# Designing an antibody Fv against 4a-hydroxytetrahydrobiopterin dehydratase

Target, 4a-hydroxytetrahydrobiopterin dehydratase (residues unprefixed): CGRDTPLLPADVVAARLPFLPDWALSDDGKAISRSFVAKNWGAAMAFINAASEVCEDEGHHPDLHLTNWRDVRVVLSTHAVGGLTLPDLVLAAKLDTVEVE

Starting Fv (heavy chain H:, light chain L:, each numbered sequentially): VH: EVQLVESGGGLIQPGGSLRLSCSASEFTLRDGAVTWVRQAPGKGLEWVSIIFPRGKTSYADSVKGRFSISRDDSRNTLYLQMNSLRAEDTAVYYCARHTFSESDGPGGTLEVIWGQGTMVTVSS VL: QSALTQPPSASGSPGQSVTISCTGTRSDIGGGNAVSWYQQHPGKAPKLIISETSKRASGVPARFSGSKSGNRASLTVSGLQTEDEADYYCSSFKEGEFQFVFGTGTKVTVL

Co-folded model of the target and the binder:
Amino acid sequence: CGRDTPLLPADVVAARLPFLPDWALSDDGKAISRSFVAKNWGAAMAFINAASEVCEDEGHHPDLHLTNWRDVRVVLSTHAVGGLTLPDLVLAAKLDTVEVE
Amino acid sequence: EVQLVESGGGLIQPGGSLRLSCSASEFTLRDGAVTWVRQAPGKGLEWVSIIFPRGKTSYADSVKGRFSISRDDSRNTLYLQMNSLRAEDTAVYYCARHTFSESDGPGGTLEVIWGQGTMVTVSS
Amino acid sequence: QSALTQPPSASGSPGQSVTISCTGTRSDIGGGNAVSWYQQHPGKAPKLIISETSKRASGVPARFSGSKSGNRASLTVSGLQTEDEADYYCSSFKEGEFQFVFGTGTKVTVL
């Protein structure tokens, strides 16, 4: 993942992003992110731990930010190619199945 | 087999209510966006509503406030609650599920699974 | 009114090319929106043939192609076959509103 993975053209990203309504495209078009406020610390950590298992299974890993004890932000990009690839969108969709309290 | 099956259609008077169901076999509805699309007899396709994996919904202006889409993940079933029915709601109602296949190489390919449709007739 | 405009009919002889237009606005075609095309035979559910403006769905013959320019998308069937006789609908996802819109439909007749 990320070695020979092609960079997605902007029009492909635009076509698929509506199917990921909780994910926002960065201003430079190179990343997508999703933010939410968990119920409490335990809920934030539960999401992060469940998300970690999904990421390991996929072999693709986001930047994960836990701040203010329950503010979670997930950022997906393929650093090796400097932008978005199909694995980024696939992982975003799979992370949408992880419960958040 | 991989399929969607709609049910719950029938004859109803104007002002009535009806609930449509769409059951999925051999795939999980929650993993993709699922839509209702209708087609009046002899007419074209009209989008009705969508529900996304995280539960966000959207509706066509023509049904907003009268129709409600929902999904029961434990039963792998999509619903359309239709209230305040009008003659213009007469149509075959299809459910359709949108996913992107990874198996078609880099970029993937959109896949859409359609049900067979269920007929709703709104008439006095 | 939000339907995309298509010609009501189009026809050609076997082996000829038929092009179907789908005209909308910047908010549904012209603003980078992906356009899909569906084929529907009588009594059947629609079948996806083109997605993301020009990408053929799995199993769809190479004679089907799609393109767009400005607020107009096009489906071309080159080398028309008798089984291509069907209704064709374009669709797009409206920018910023999470709403699909379909075209008015085109009946293709093979002469």
């Amino acid at each position: 993942c990320g070695r020979d993975t092609p960079l997605l053209p902007a029009d492909v990203v635009a076509a698929r992003l509506p199917f990921l309504p909780d994910w926002a495209l960065s201003d430079d078009g190179k990343a997508i992110s999703r933010s939410f406020v968990a119920k409490n610390w335990g809920a934030a950590m539960a999401f992060i731990n469940a998300a970690s298992e999904v990421c390991e299974d996929e072999g693709h890993h986001p930047d994960l930010h836990l701040t203010n004890w329950r503010d979670v932000r997930v950022v997906l990009s393929t650093h090796a190619v400097g932008g978005l690839t199909l694995p980024d969108l696939v992982l975003a969709a799979k992370l949408d199945t992880v419960e958040v309290e | 087999e991989v399929q969607l099956v709609e049910s719950g259609g029938g004859l109803i008077q104007p002002g009535g209510s009806l609930r449509l169901s769409c059951s999925a076999s051999e795939f999980t509805l929650r993993d993709g966006a699922v839509t209702w699309v209708r087609q009046a007899p002899g007419k074209g396709l009209e989008w009705v509503s969508i529900i996304f994996p995280r539960g966000k919904t959207s509706y066509a202006d023509s049904v907003k406030g009268r129709f409600s889409i929902s999904r029961d993940d434990s039963r792998n079933t999509l619903y359309l609650q239709m209230n305040s029915l009008r003659a213009e709601d007469t149509a075959v109602y299809y459910c359709a599920r949108h996913t992107f296949s990874e198996s078609d190489g880099p970029g993937g390919t959109l896949e859409v699974i359609w049900g067979q449709g269920t007929m709703v007739t709104v008439s006095s | 009114q939000s339907a995309l405009t298509q010609p009501p009919s189009a026809s050609g002889s076997p082996g000829q090319s038929v092009t179907i237009s789908c005209t909308g606005t910047r908010s549904d075609i012209g603003g980078g929106n992906a356009v899909s095309w569906y084929q529907q035979h009588p009594g059947k559910a629609p079948k996806l043939i083109i997605s993301e403006t020009s990408k053929r769905a799995s199993g769809v013959p190479a004679r089907f192609s799609g393109s767009k320019s400005g607020n107009r998308a096009s489906l071309t069937v080159s080398g028309l076959q008798t089984e291509d006789e069907a209704d064709y609908y374009c669709s797009s996802f409206k920018e910023g509103e999470f709403q699909f819109v379909f075209g008015t439909g085109t009946k293709v007749t093979v002469l």

All structures and binding effects here come from computation, not experiment.

## Design 1: L:G32K

L:G32 in CDR-L1 only grazes the target's A14. Is weaker binding predicted with lysine here?

Result: No, better binding is predicted, and this becomes the parent sequence. L:K32 rests against helical A14, probably because its long side chain spans a gap that glycine leaves open.

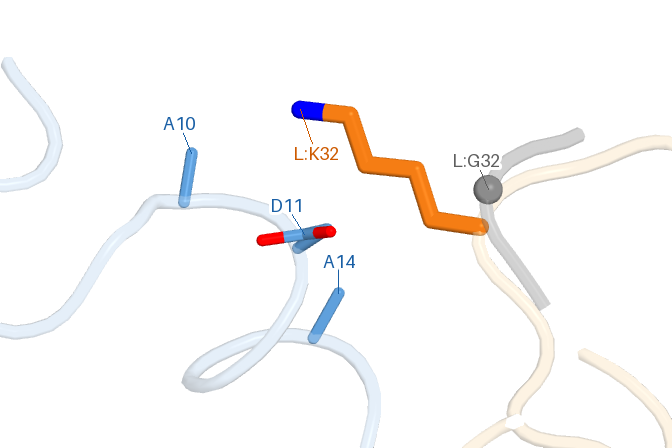
L:G32K, with the old residue gray, the new one orange and target A10, D11 and A14 blue. Only one of the repeated predictions is pictured each time, with dashes for its possible hydrogen bonds; the description keeps to bonds found in a majority of the models.

## Design 2: H:F100E + L:A34I

H:F100 in CDR-H3 lies against R16 and F19, while L:A34 in CDR-L1 meets A15. Are glutamate and isoleucine, respectively, likely to reinforce the interaction?

Result: No, it is likely to be severely undermined. No reliable pose emerges, so the new contacts are unknown. Burying a charge beside F19 or crowding A15 could each be responsible.

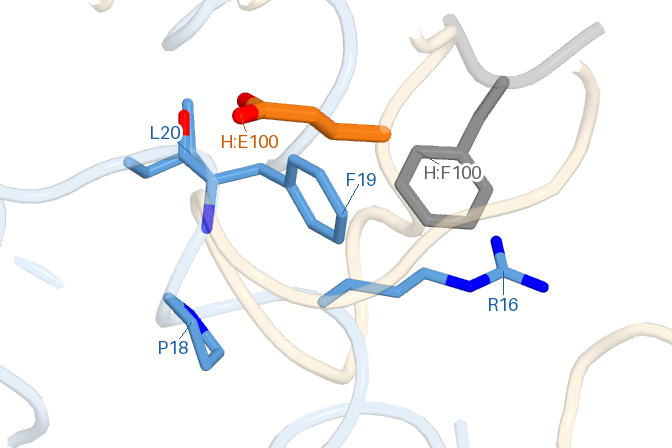
H:F100E laid onto the parent's pose, with target R16, P18, F19 and L20.

## Design 3: L:F98P

L:F98 in CDR-L3 leans on P21. Does proline here improve predicted binding?

Result: Yes, predicted binding goes up, and the substitution is kept. L:P98 has no lasting target contact, but H:E102 leaves L86 for a salt bridge with K94, also nearing the like-charged E58. Proline may help indirectly by restricting the shape of its loop.

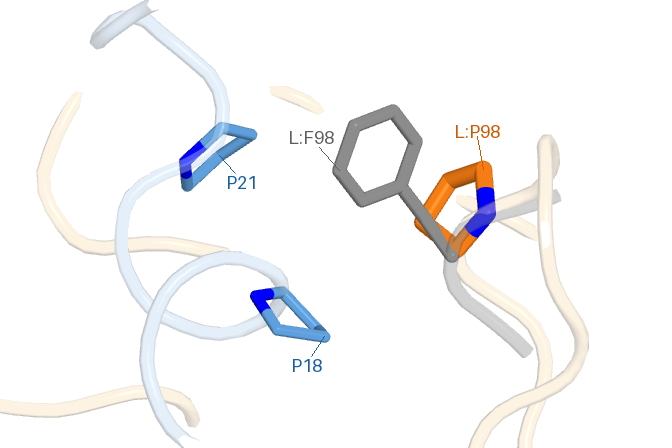
L:F98P with target P18 and P21.

## Design 4: H:R30S

H:R30 in CDR-H1 forms a salt bridge with E99. Does serine leave computed binding unchanged?

Result: No, computed binding goes down, so the parent sequence stands. H:S30 merely brushes T97. The likely cost is the lost charge pair, with nothing gained in return.

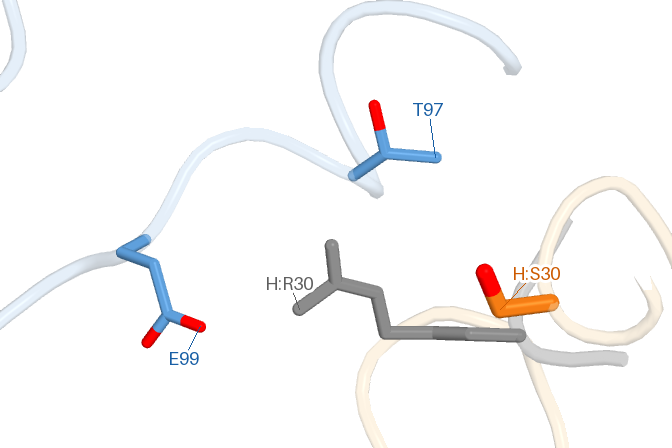
H:R30S with target T97 and E99.

## Design 5: H:E111S + L:F93M

H:E111 in CDR-H3 has no consistent target contact, while L:F93 in CDR-L3 sits against P18 and F19. What do serine and methionine do to modelled binding?

Result: They strengthen it in the model, and both join the parent sequence. H:S111 still has no stable partner, and L:M93 retains P18 and F19. H:F100 gains L20 and L89, while H:E102 returns to L86, leaving E58, V90 and K94. Flexible methionine or the removed charge may let CDR-H3 settle better, but their effects cannot be separated.

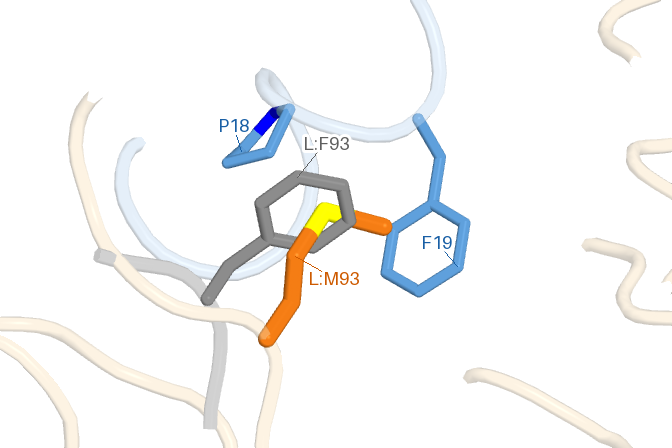
L:F93M with target P18 and F19.

## Design 6: H:F100G

H:F100 now nestles among R16, F19, L20 and L89. Is the glycine variant predicted to be a stronger binder?

Result: No, it is predicted to be weaker. H:G100 holds none of these contacts, and the pose shifts. H:S101 meets K94, but H:E102 loses L86, H:P106 loses P6 and H:G107 loses its backbone hydrogen bond to R16. The ring appears to anchor CDR-H3 in a largely hydrophobic patch.

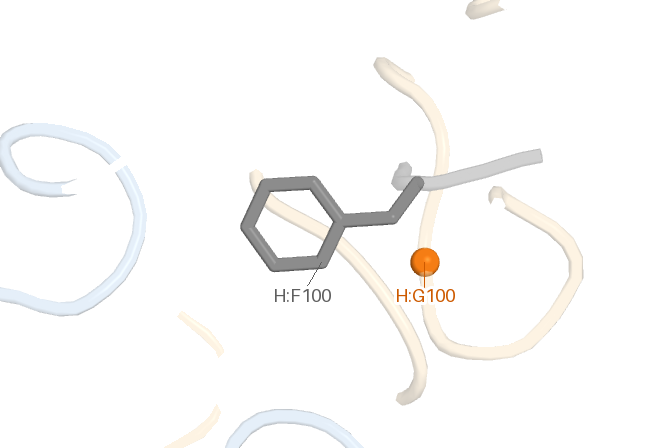
H:F100G, with the old binder laid onto the new pose and no target residue close enough to draw.

## Design 7: H:R30L + H:H98K

In the current parent sequence, H:R30 lies along T97 and hydrogen-bonds to its backbone, and H:H98 in CDR-H3 touches F19. Is poorer binding expected with leucine and lysine?

Result: Yes, far weaker binding is predicted. H:L30 scarcely reaches T97, and although H:K98 still meets F19, L:M93 no longer does. Leucine's side chain cannot hydrogen-bond, and lysine brings a charge to a nonpolar patch; either may contribute.

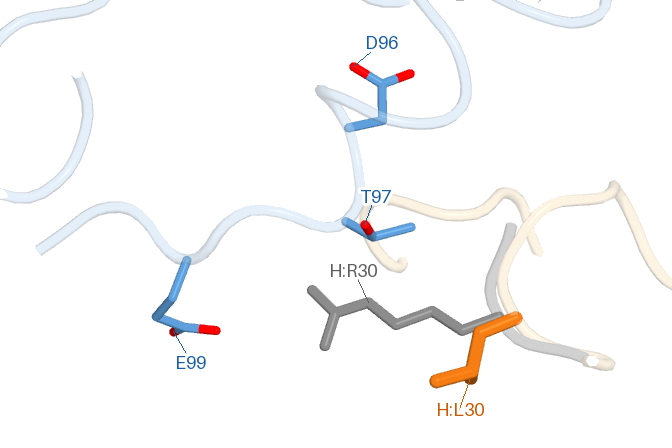
H:R30L with target D96, T97 and E99.

## Design 8: H:H98Y + H:P106L

Within CDR-H3, H:H98 contacts F19 and H:P106 rests on P6 in a target loop. Are tyrosine and leucine likely to reinforce the interaction?

Result: No, they likely undermine it. H:Y98 keeps F19, but H:L106 lets go of P6, H:F100 of L89 and H:E102 of L86. A larger ring or the loss of proline's rigidity may reshape CDR-H3.

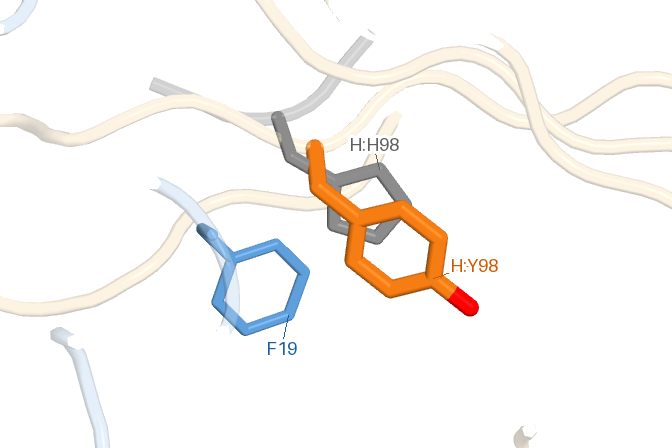
H:H98Y with target F19.

## Design 9: H:F52G + H:P106L

H:F52 in CDR-H2 covers F19 and P21, and H:P106 meets P6. Do glycine and leucine make the modelled Fv bind better?

Result: No, it is modelled to bind far worse. H:G52 only skims P21 and D22, and H:L106 disengages. The pose shifts, bringing H:A33 onto F19 and H:P53 onto D96. H:R54 trades its D22 salt bridge for a backbone hydrogen bond, while H:R30 and H:F100 lose their packing against T97 and L89, respectively. Removing the ring plausibly leaves a cavity, though neither substitution is tested alone.

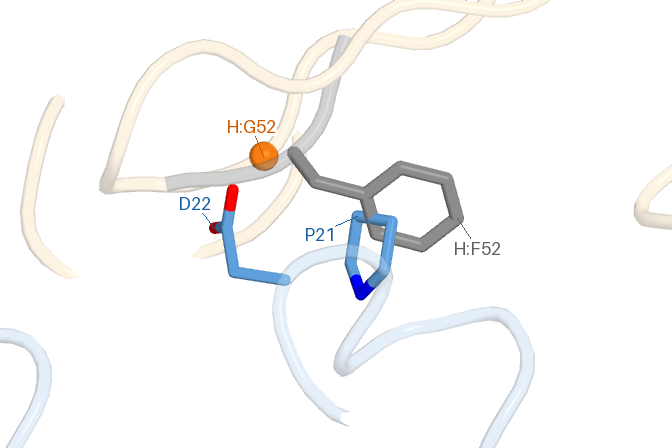
H:F52G with target P21 and D22, the old binder laid onto the new pose.

## Design 10: H:P106L + L:M93T

H:P106 touches P6, while L:M93 spans P18 and F19. Do leucine and threonine leave predicted binding unchanged?

Result: No, predicted binding falls sharply. H:L106 again finds no partner, and L:T93 reaches only P18. H:F100 loses L20 and L89, and H:E102 loses L86. Threonine may be too short to reach F19, but H:P106L, present in several weaker predictions, is also suspect.

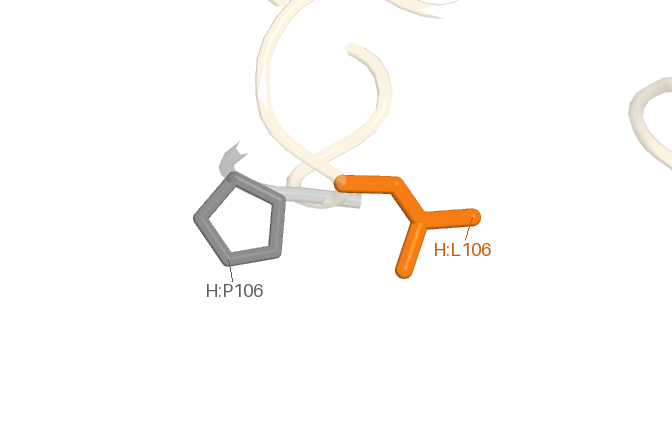
H:P106L, with the old binder laid onto the new pose and no target residue within drawing range.

## Design 11: L:A34K + L:E52I

L:A34 sits against A15, and L:E52 in CDR-L2 lies against R16, forming a salt bridge. What do lysine and isoleucine do to computed binding?

Result: They greatly weaken computed binding, and the complex cannot be placed with confidence. Removing an acid and adding a base near positively charged R16 probably spoils the charge match; lysine may also be too bulky beside A15.

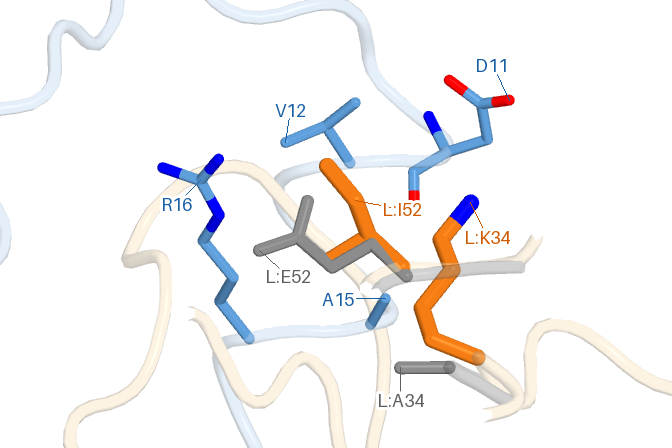
L:E52I + L:A34K laid onto the parent's pose, with target D11, V12, A15 and R16.

## Design 12: H:R30Y + H:L110R

H:R30 hydrogen-bonds to the T97 backbone, and H:L110 in CDR-H3 touches R16 and F19. Is a variant with tyrosine and arginine expected to be a stronger binder?

Result: No, a weaker one is expected. H:Y30 hardly contacts T97, H:R110 keeps only F19, and H:F100 loses L20 and L89. Repulsion between H:R110 and R16 is one possible cause, and the missing hydrogen bond is another.

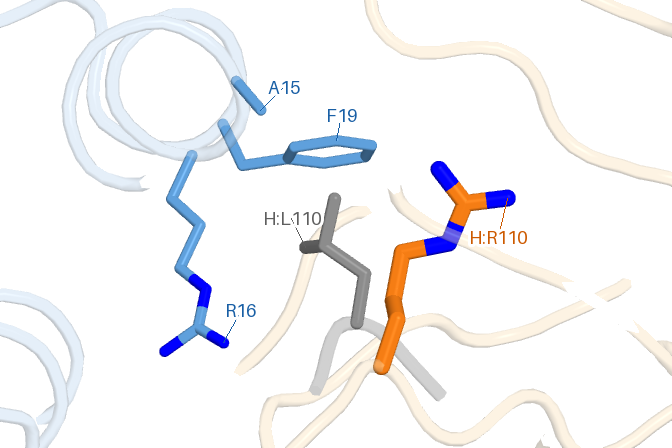
H:L110R with target A15, R16 and F19.

## Design 13: L:E95D

L:E95 in CDR-L3 makes no persistent contact with the target. Is weaker binding predicted with aspartate?

Result: No, comparable binding is predicted, and the parent sequence is retained. L:D95 is equally unengaged, so shortening the side chain while keeping its charge presumably matters little.

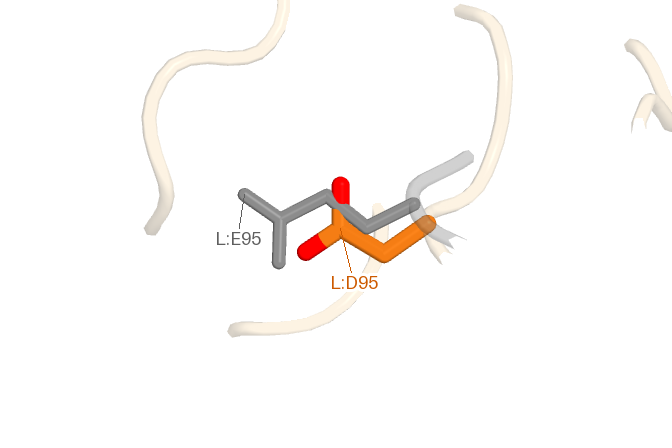
L:E95D, with no target residue near enough to show.

## Design 14: H:F52W

The ring of H:F52 lies against F19 and P21. Is tryptophan likely to reinforce the interaction?

Result: No, the interaction is likely undermined. H:W52 touches the same residues, so the contacts do not explain the loss. The larger ring may simply fit less comfortably.

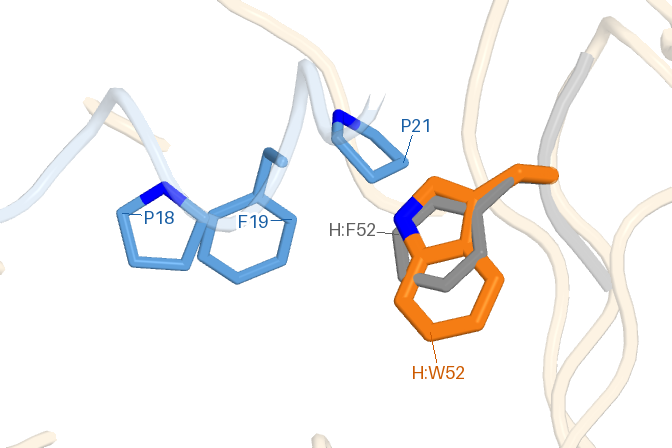
H:F52W with target P18, F19 and P21.

## Design 15: H:R30S + H:D31E

In CDR-H1, H:R30 hydrogen-bonds to the T97 backbone, while H:D31 lightly touches A93 and T97. Do serine and glutamate improve predicted binding?

Result: Yes, predicted binding rises, and both are kept. H:S30 only grazes T97, but H:E31 lies against helical K94 and forms a salt bridge with it. Since H:R30S alone is unfavorable in design 4, glutamate's extra reach probably supplies the gain, although that comparison uses an earlier parent sequence.

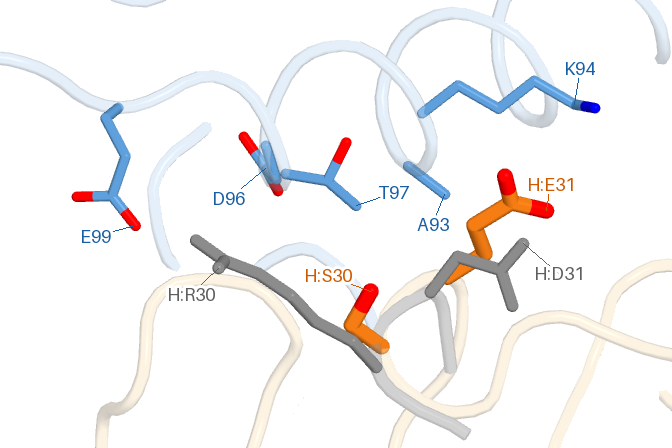
H:D31E + H:R30S with target A93, K94, D96, T97 and E99.

## What does this target want from a binder?

Design 15 is the best overall, with far better predicted binding than the start and a confidently modelled interface. It carries H:R30S + H:D31E + H:E111S + L:G32K + L:F93M + L:F98P.

Final sequence: VH: EVQLVESGGGLIQPGGSLRLSCSASEFTLSEGAVTWVRQAPGKGLEWVSIIFPRGKTSYADSVKGRFSISRDDSRNTLYLQMNSLRAEDTAVYYCARHTFSESDGPGGTLSVIWGQGTMVTVSS VL: QSALTQPPSASGSPGQSVTISCTGTRSDIGGKNAVSWYQQHPGKAPKLIISETSKRASGVPARFSGSKSGNRASLTVSGLQTEDEADYYCSSMKEGEPQFVFGTGTKVTVL

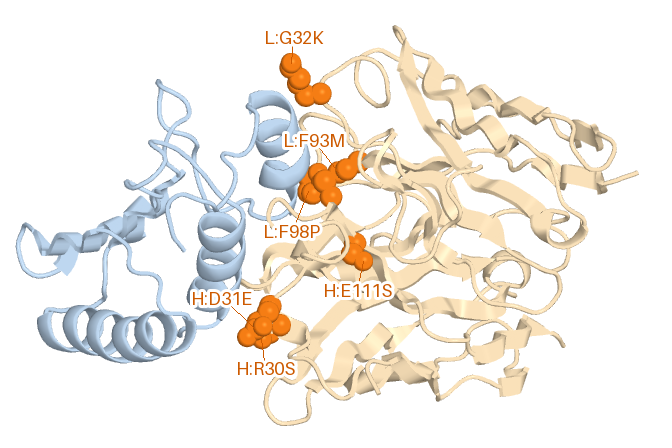
The final complex, with the target pale blue, the binder pale orange and side chains that differ from the start as orange spheres.

The predictions favor a snug, mostly nonpolar enclosure around the target's F19: phenylalanines at H:F52, H:F100 and L:F100, supported by H:H98, H:L110 and L:M93. H:F100 appears central, also reaching R16, L20, L86 and L89.

Around this core, they favor matched polar partners. R16 pairs with acidic L:E52 and the backbones of H:G107 and H:G108, while K94 takes the long acid H:E31. At the edges, L:K32 reaches A14 and H:P106 meets P6, and L:P98 seems to help without touching the target.

The predictions argue against removing the H:F100 ring or enlarging H:F52. Less certainly, because the evidence comes from paired substitutions, they discourage new charges around F19, a more positive surface facing R16, bulk at L:A34, shortening H:F52 or L:M93, and replacing H:P106 with leucine.